The target is peptide methionine sulfoxide reductase MsrB.

Target sequence: MSKADKIDKSGQAKSTVSEAEWRKKLTPEQFHVTREHGTERAFSHPYYQDKRAGMYRCVCCGAPLFNSDTKYDSGTGWPSFYAPAGKEAVSEHEDRKFFMRRTEVRCAKCEAHLGHVFPDGPEPTGARYCINGVALELDPDEHGGKSGA

Starting minibinder sequence: DKEFEKLFNNMTEEDVYDIGMMLNMGEFNEIVMKFLSYLEKGKVKLSKEQIIKILKIMYEIVKNPKTKKKVKEEIEKLKSQ

The predicted pose of the binder on its target:
Amino acid sequence: MSKADKIDKSGQAKSTVSEAEWRKKLTPEQFHVTREHGTERAFSHPYYQDKRAGMYRCVCCGAPLFNSDTKYDSGTGWPSFYAPAGKEAVSEHEDRKFFMRRTEVRCAKCEAHLGHVFPDGPEPTGARYCINGVALELDPDEHGGKSGA
Amino acid sequence: DKEFEKLFNNMTEEDVYDIGMMLNMGEFNEIVMKFLSYLEKGKVKLSKEQIIKILKIMYEIVKNPKTKKKVKEEIEKLKSQ
């Protein structure tokens, strides 16, 4: 068996999961937000106030997206982070809505809609990743974490 | 001006959450105050039920206490009509 044969037969690259499969895997709210570009209600998701340490992963594909170390209280009603888990964890896409330009943030692996990024965030990055909590699944550190706040 | 009138007459409940998600609290407060002004001037042609739903969402997001009070008062006024 050559490496080429395994690569050629791989039908699982890039999470090419169908819409029907996503509907089956995700709750209606998760699907609406991540696959239909919806926005959850402000202050509705418990991750907004969650202080546990860990990795926030994509609810769709499980890829790591945001480390709790970069999470902060923005006062907006949505979970906010000043950086993704890694440079290639998310992708950014220009979006124009309400006669304004916005930068949409998606999971780089499965293209789930996550939220938006703005340049009004705190140091060290100046970025505010404003993320729907419904799009995330917290993978907590052992024993509930060690938040410094 | 005409952009705000078009926005306010076409926005859905989810659009209000989108706007809230994309703005800082001061900017959102200004949008809320402008919406209240357009309501007072009769420039919002949405149904009463839609306006109340939108105002309830604005109440959830807006932080300024004076603005929150004005939004709540407007909701109560509309319900009493």

All structures and binding outcomes described here were predicted by computation, and none was measured.

When Y17N, M25I and K63L were introduced into the starting binder, predicted binding to the target improved. Binder Y17 had lain against target R41, A42 and W78. The smaller asparagine stayed beside R41 and hydrogen-bonded to the target backbone at E40 and A42, a suitable job for an amide next to a loop. Binder I25 kept the contact with target T76, and L63 settled against target G75, which the lysine had only grazed. No single replacement could be credited. This candidate became the parent sequence, the best design so far and the basis for further changes.

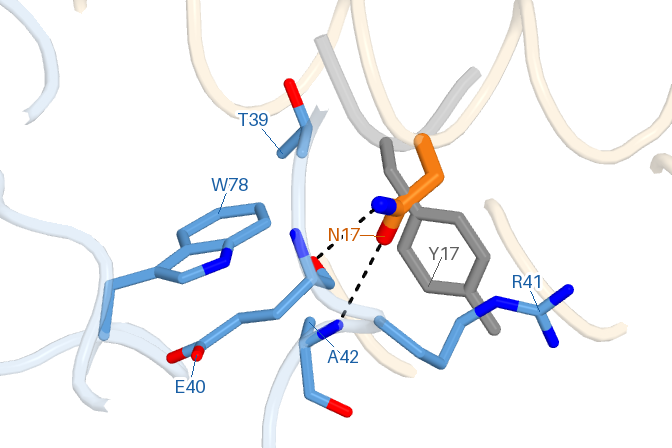
Y17N beside target T39, E40, R41, A42 and W78, with the old side chain in gray, the new one in orange and target residues in blue. Dashes in these pictures mark polar contacts in a single prediction; a bond that most other predictions lack is treated as absent in the text.

The complex formed by the target and the binder bearing M22E, I25A and I61L was predicted to be looser than with the parent sequence. Binder E22 made salt bridges with target K97 and R102, but binder E27 lost its own bridge to R102. The short A25 gave up target T76, and L61 kept target W78 while losing A42. The new charge pairs apparently did not make up for the losses, and the candidate was dropped.

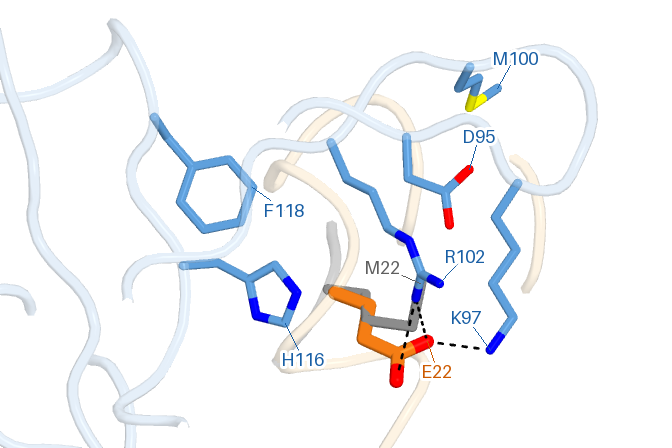
M22E among target K97, M100, R102, H116 and F118.

In the candidate carrying D18L, L23I and E27D, modelled recognition of the target was far poorer than in the parent sequence. The binder could not be placed reliably, so only the old contacts offered clues. Leucine could not reproduce the hydrogen bond from binder D18 to target T39 or its salt bridge with target K97. The other replacements reshaped the side chain resting on target M100 and shortened the one reaching target R102. None was kept.

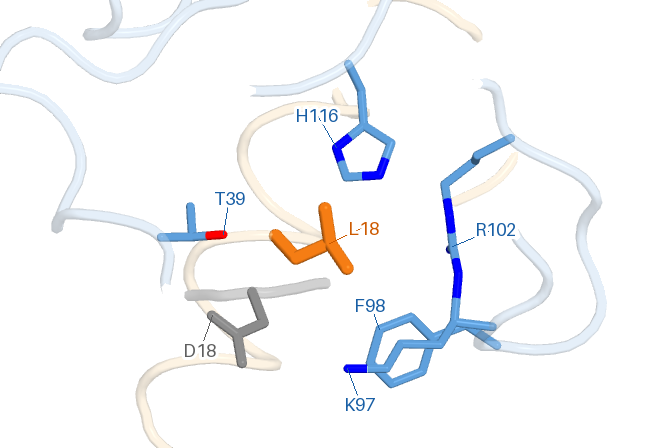
D18L with target T39, K97, F98, R102 and H116.

In terms of predicted binding, the candidate with E27Y and E60L was severely impaired. No dependable arrangement of the complex emerged, and the parent sequence stood. Binder E27 had formed a salt bridge with target R102, whereas E60 had only brushed target F43. Losing that bridge was a plausible cause, although the two replacements were not tested separately.

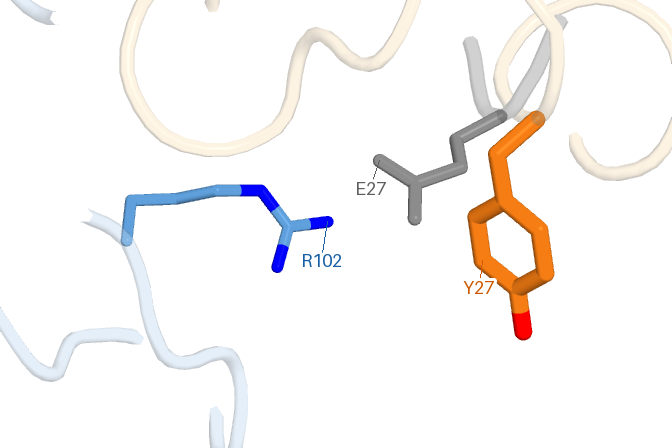
E27Y near target R102, with the candidate laid onto the pose of the parent sequence.

When N17I, D18E and I19N were introduced into the parent sequence, computed binding was greatly weakened. The position of the binder became uncertain, and the candidate was discarded. Isoleucine lacked the amide with which binder N17 had bonded to the target backbone, glutamate lengthened the acid that had met target T39 and K97, and asparagine put a polar group where binder I19 had touched target F98. Any of these could have contributed.

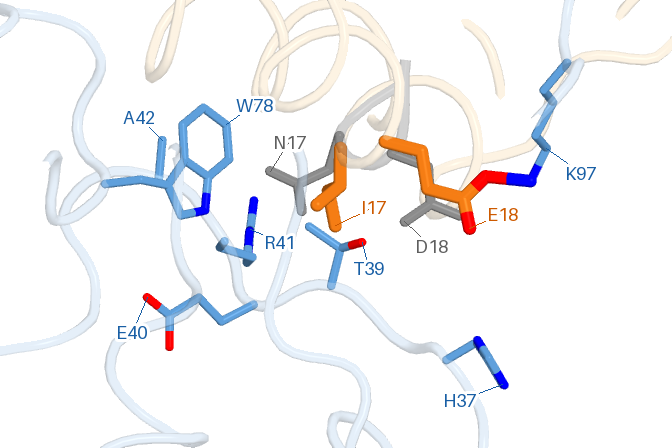
N17I and D18E with target T39, E40, R41, A42, W78 and K97.

The binder bearing N17E, M22D and I61V was expected to form a looser complex than the parent sequence did. Its contacts could not be read with any certainty. Two acids had replaced neutral interface residues on a helix already rich in negative charge, and valine shortened the side chain that had reached target A42 and W78. Charge crowding or poorer packing may have been responsible, and the parent sequence was retained.

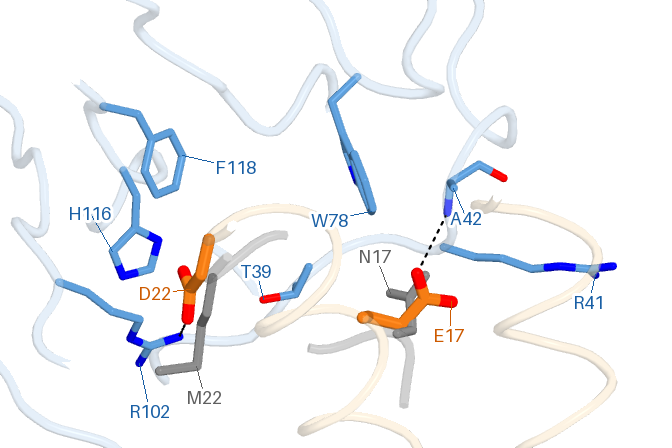
M22D and N17E with target R41, A42, W78, R102, H116 and F118.

In the D18Q and M21I candidate, predicted recognition was poorer than in the parent sequence. Binder M21 had nestled among target T39, W78, G115, C130, I131 and N132, while the shorter, branched isoleucine reached only T39, W78 and C130. This suggested a pocket suited to a long, flexible side chain. However, binder Q18 also traded the salt bridge with target K97 for a hydrogen bond, and left target T39 for the H37 backbone and F98. Neither replacement was carried forward.

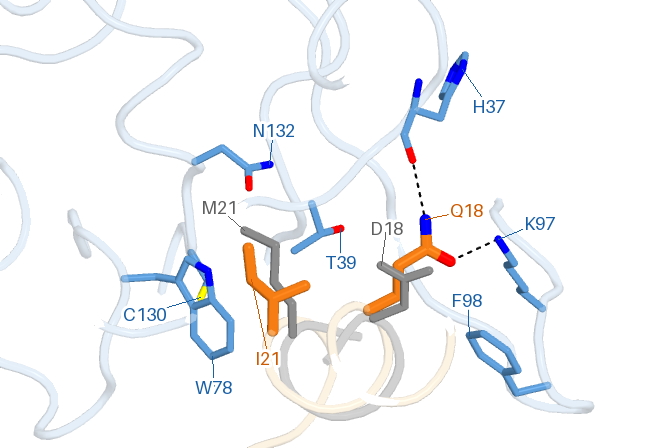
M21I and D18Q with target H37, T39, W78, K97, F98, C130 and N132.

Computed binding was badly impaired in the candidate with F4Q and E60I, which yielded no trustworthy bound structure and was set aside. Binder F4 had rested against target F99, and glutamine removed that aromatic pairing, a possible reason for the decline. Binder E60 had made little contact, so the interface gave no clear account of its part.

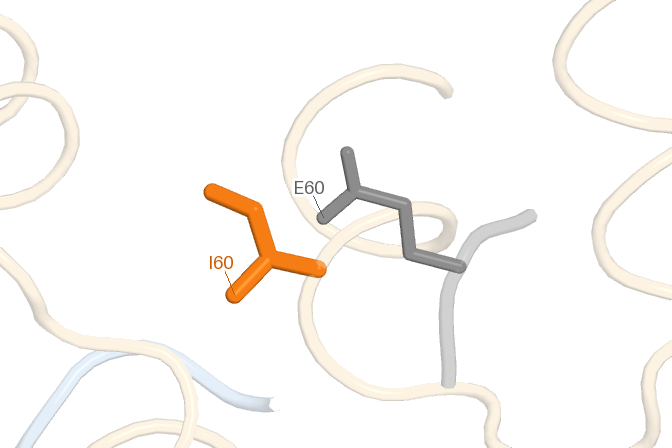
E60I, with the candidate laid onto the pose of the parent sequence and no target residue close enough to be drawn.

When N17A and D18V were introduced, predicted binding was weakened, and the parent sequence stayed in place. Binder A17 lost the hydrogen bonds to the target backbone and only skimmed target W78. Binder V18 leaned on target R102 instead of bonding to T39 and K97. Elsewhere, binder E14 lost its hydrogen bond to target H32, and I61 lost target A42. Small nonpolar side chains seemed to offer too little in exchange for the polar links.

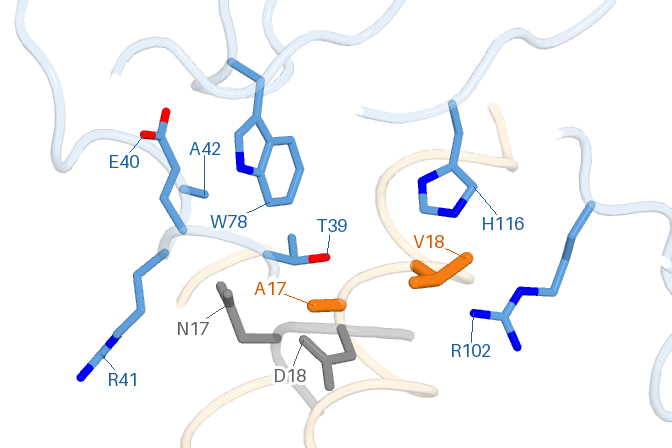
N17A and D18V with target T39, E40, A42, W78 and R102.

The complex with the binder bearing N17Y and D18S was predicted to be tighter than with the parent sequence. The restored tyrosine again covered target R41, A42 and W78, while the serine sat against target T39 and hydrogen-bonded to R102. Binder D15 took over the salt bridge to target K97, and E14 gained contacts with target H32 and T39, although I25 left target T76. A small polar residue may have suited position 18 because a neighbor could supply the charge. Both replacements entered the parent sequence.

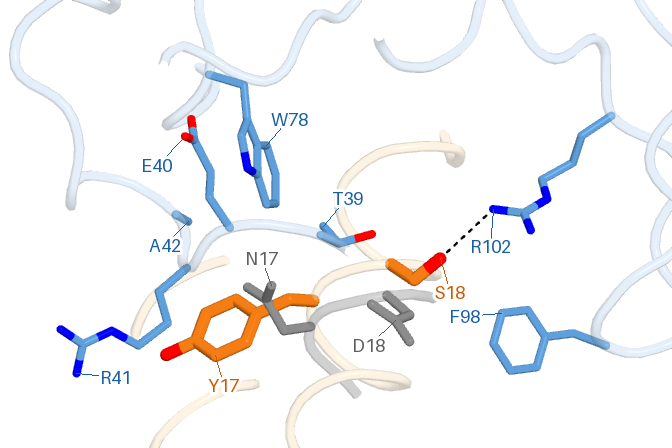
N17Y and D18S with target T39, R41, A42, W78 and R102.

In the candidate with F4Y, G26R and E60M, modelled recognition was far poorer than in the parent sequence, which was kept. Binder Y4 still met target F99, R26 found no lasting partner, and M60 lay at the edge of target F43. Binder S18 switched its hydrogen bond from target R102 to T39, and the bridge from binder D15 to target K97 disappeared. These modest shifts did not explain so large a decline.

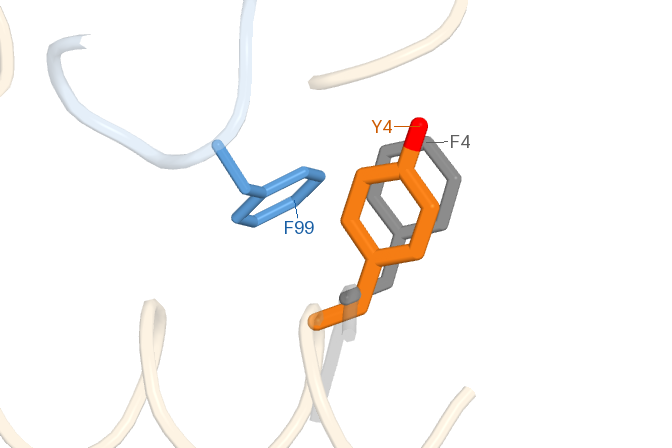
F4Y beside target F99.

As for predicted binding, the E3R and N24S candidate was impaired. Binder R3 lay against target F99 as the glutamate had, and S24 made only glancing contact with target F118, D120 and R128. Binder M22 moved from target F118 toward K97 and F98, while D15 again lost its salt bridge and S18 again changed partners. The cost may have come from these indirect changes. The candidate was not adopted.

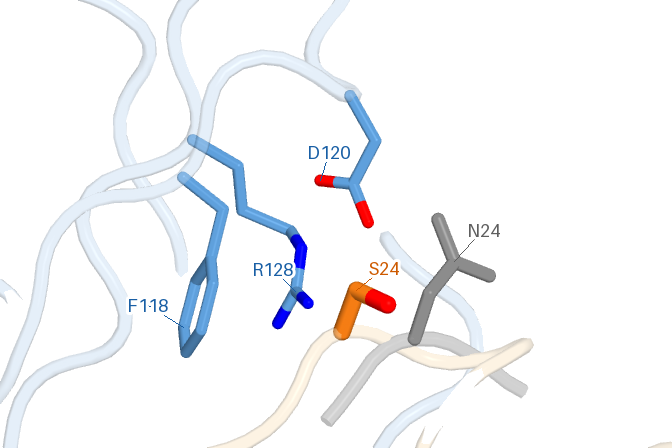
N24S with target F118, D120 and R128.

When F4Y, Y17F and M21Y were introduced into the parent sequence, computed binding was sharply weakened. No reliable complex was obtained, and the candidate was rejected. The first two replacements only added or removed a hydroxyl, whereas M21Y put a bulky, rigid ring where methionine had fitted against target T39, W78 and C130. A poor fit in that pocket was a reasonable but unproven explanation.

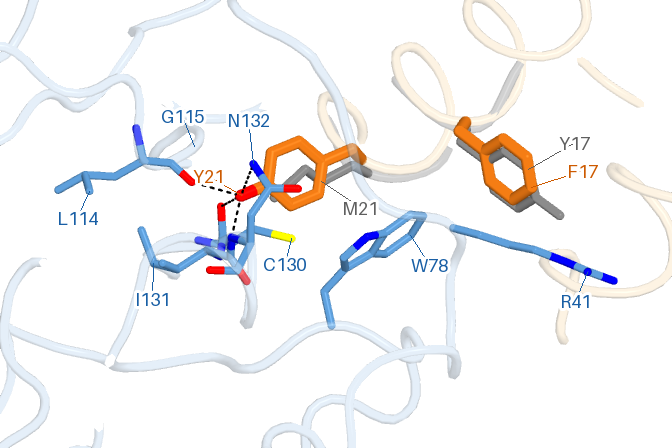
M21Y and Y17F with target R41, W78, G115, C130, I131 and N132.

The binder bearing Y17N, I19H and N24S was predicted to form a tighter complex than the parent sequence did, and it took over that role. Binder N17 regained the backbone hydrogen bonds to target E40 and A42. Binder S24 now rested on target F118, M22 reached target H116, and I25 recovered target T76 while its backbone bonded to target D120. These gains apparently outweighed the contacts lost between binder position 19 and target F98, F4 and target F99, and E14 and target H32. Swaps in both directions at position 17 had now accompanied improvements, so neither residue was shown to be superior.

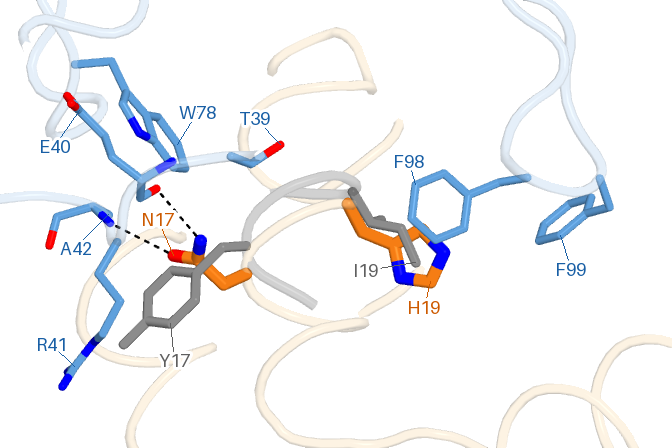
Y17N and I19H with target E40, R41, A42, W78, F98 and F99.

In the M21H and L23I candidate, expected recognition of the target was much poorer than in the parent sequence. The binding geometry was unresolved, and neither change was kept. Histidine brought a polar ring to the position where binder M21 had contacted target T39, W78, C130, I131 and N132. This fitted a preference for methionine, but L23I, at the contact with target M100, had now appeared in two steep declines and could also have been responsible.

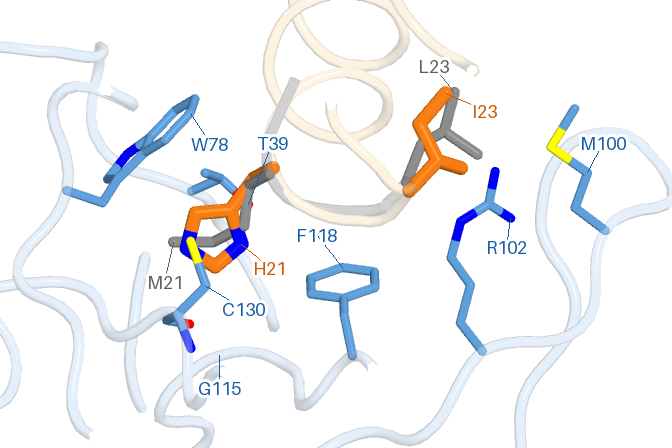
M21H and L23I with target T39, W78, M100, F118 and C130.

Predicted binding was improved in the candidate with E3R, F4Y and E60M, which became the parent sequence. Binder positions 3 and 4 had lost steady contact with the target, and now both R3 and Y4 lay against target F99. Arginine and tyrosine each offer a flat group that suits an aromatic face. Binder M60 kept the contact with target F43 but gave up a salt bridge with target R41. All three replacements had earlier appeared in losing candidates, so their value probably depended on the surrounding sequence. G26R became a suspect for one of those losses, although the parent sequence had also changed in between.

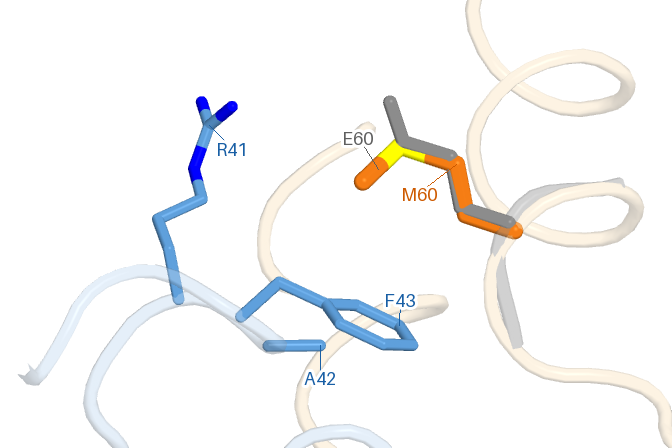
E60M with target R41, A42 and F43.

When K41Q, V71A and K72M were introduced into the parent sequence, predicted binding was left essentially unchanged. None of these binder positions engaged the target consistently before or after replacement, which probably explained the neutral result. The changes were not carried forward.

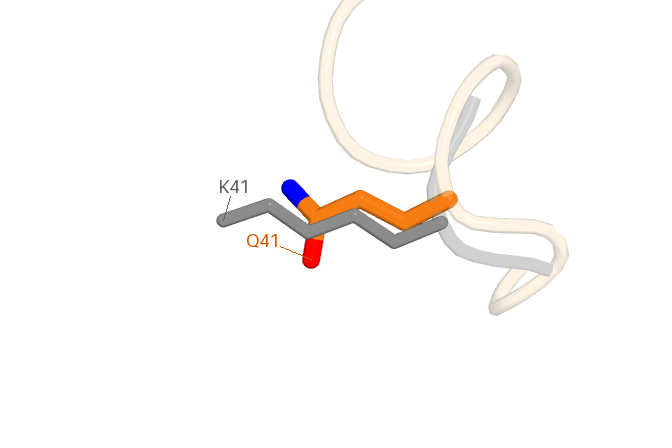
K41Q on the binder, with no target residue close enough to be drawn.

The complex with the binder bearing L7H, L23Q and I25R was predicted to be far looser than with the parent sequence. Binder H7 kept target F98 and added F99, but Q23 let go of target M100. Binder R25 merely grazed target P119, losing the packing against T76, D120 and R128 and the backbone hydrogen bond to D120. Binder M21 also withdrew from target I131 and N132, and R3 from target F99. Polar residues at 23 and 25 seemed to unseat this region despite renewed contacts from binder E14, and the candidate was dropped.

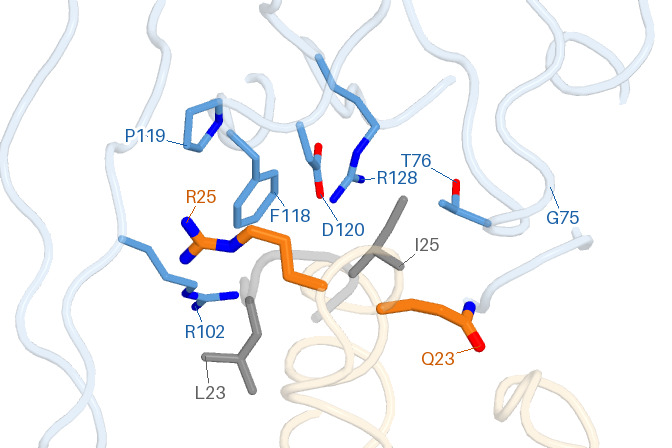
I25R and L23Q with target T76, F118, P119, D120 and R128.

The best design overall was the parent sequence reached with E3R, F4Y and E60M, which also carried Y17N, D18S, I19H, N24S, M25I and K63L. It was predicted to bind far better than the starting design, and its interface was modelled with confidence.

Final sequence: DKRYEKLFNNMTEEDVNSHGMMLSIGEFNEIVMKFLSYLEKGKVKLSKEQIIKILKIMYMIVLNPKTKKKVKEEIEKLKSQ

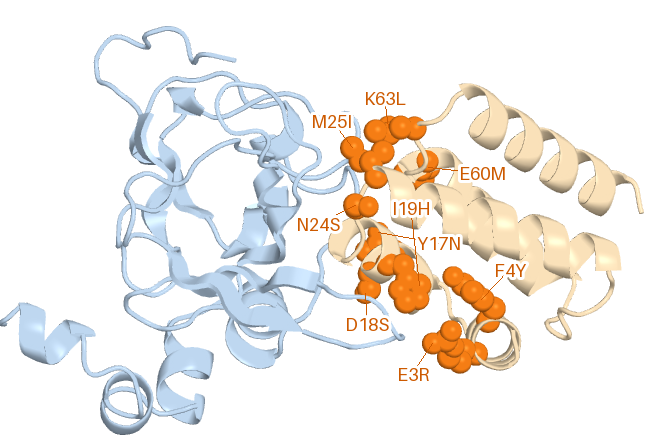
The whole final complex, with the target in pale blue, the binder in pale orange and the side chains that differ from the start as orange spheres.

The predictions favored a binder centered on a flexible methionine at position 21, in the target pocket formed by T39, W78, C130, I131 and N132. Next to it they favored hydrophobic side chains, with M22 against target R102 and H116, L23 against target M100, and I25 against target T76, D120 and R128, along with a small S24 beside target F118. Binder position 17 worked either as an asparagine bonding to the target backbone or as a tyrosine covering the same loop, and a small polar serine was favored at 18. Around this core, binder R3 and Y4 met target F99, L7 and H19 met target F98 in the final model, and I31 met target M100. The nonpolar binder residues M60, I61 and L63 covered target F43, A42, W78 and G75.

The predictions disfavored candidates with branched or ring-bearing residues at binder position 21, acids at 22, aliphatic residues at 17 or 18, replacements of L23 or E27, or alanine or arginine at 25. Because every candidate combined several replacements, these preferences were inferences from combinations, and the same replacement could appear in both a predicted loss and a predicted gain.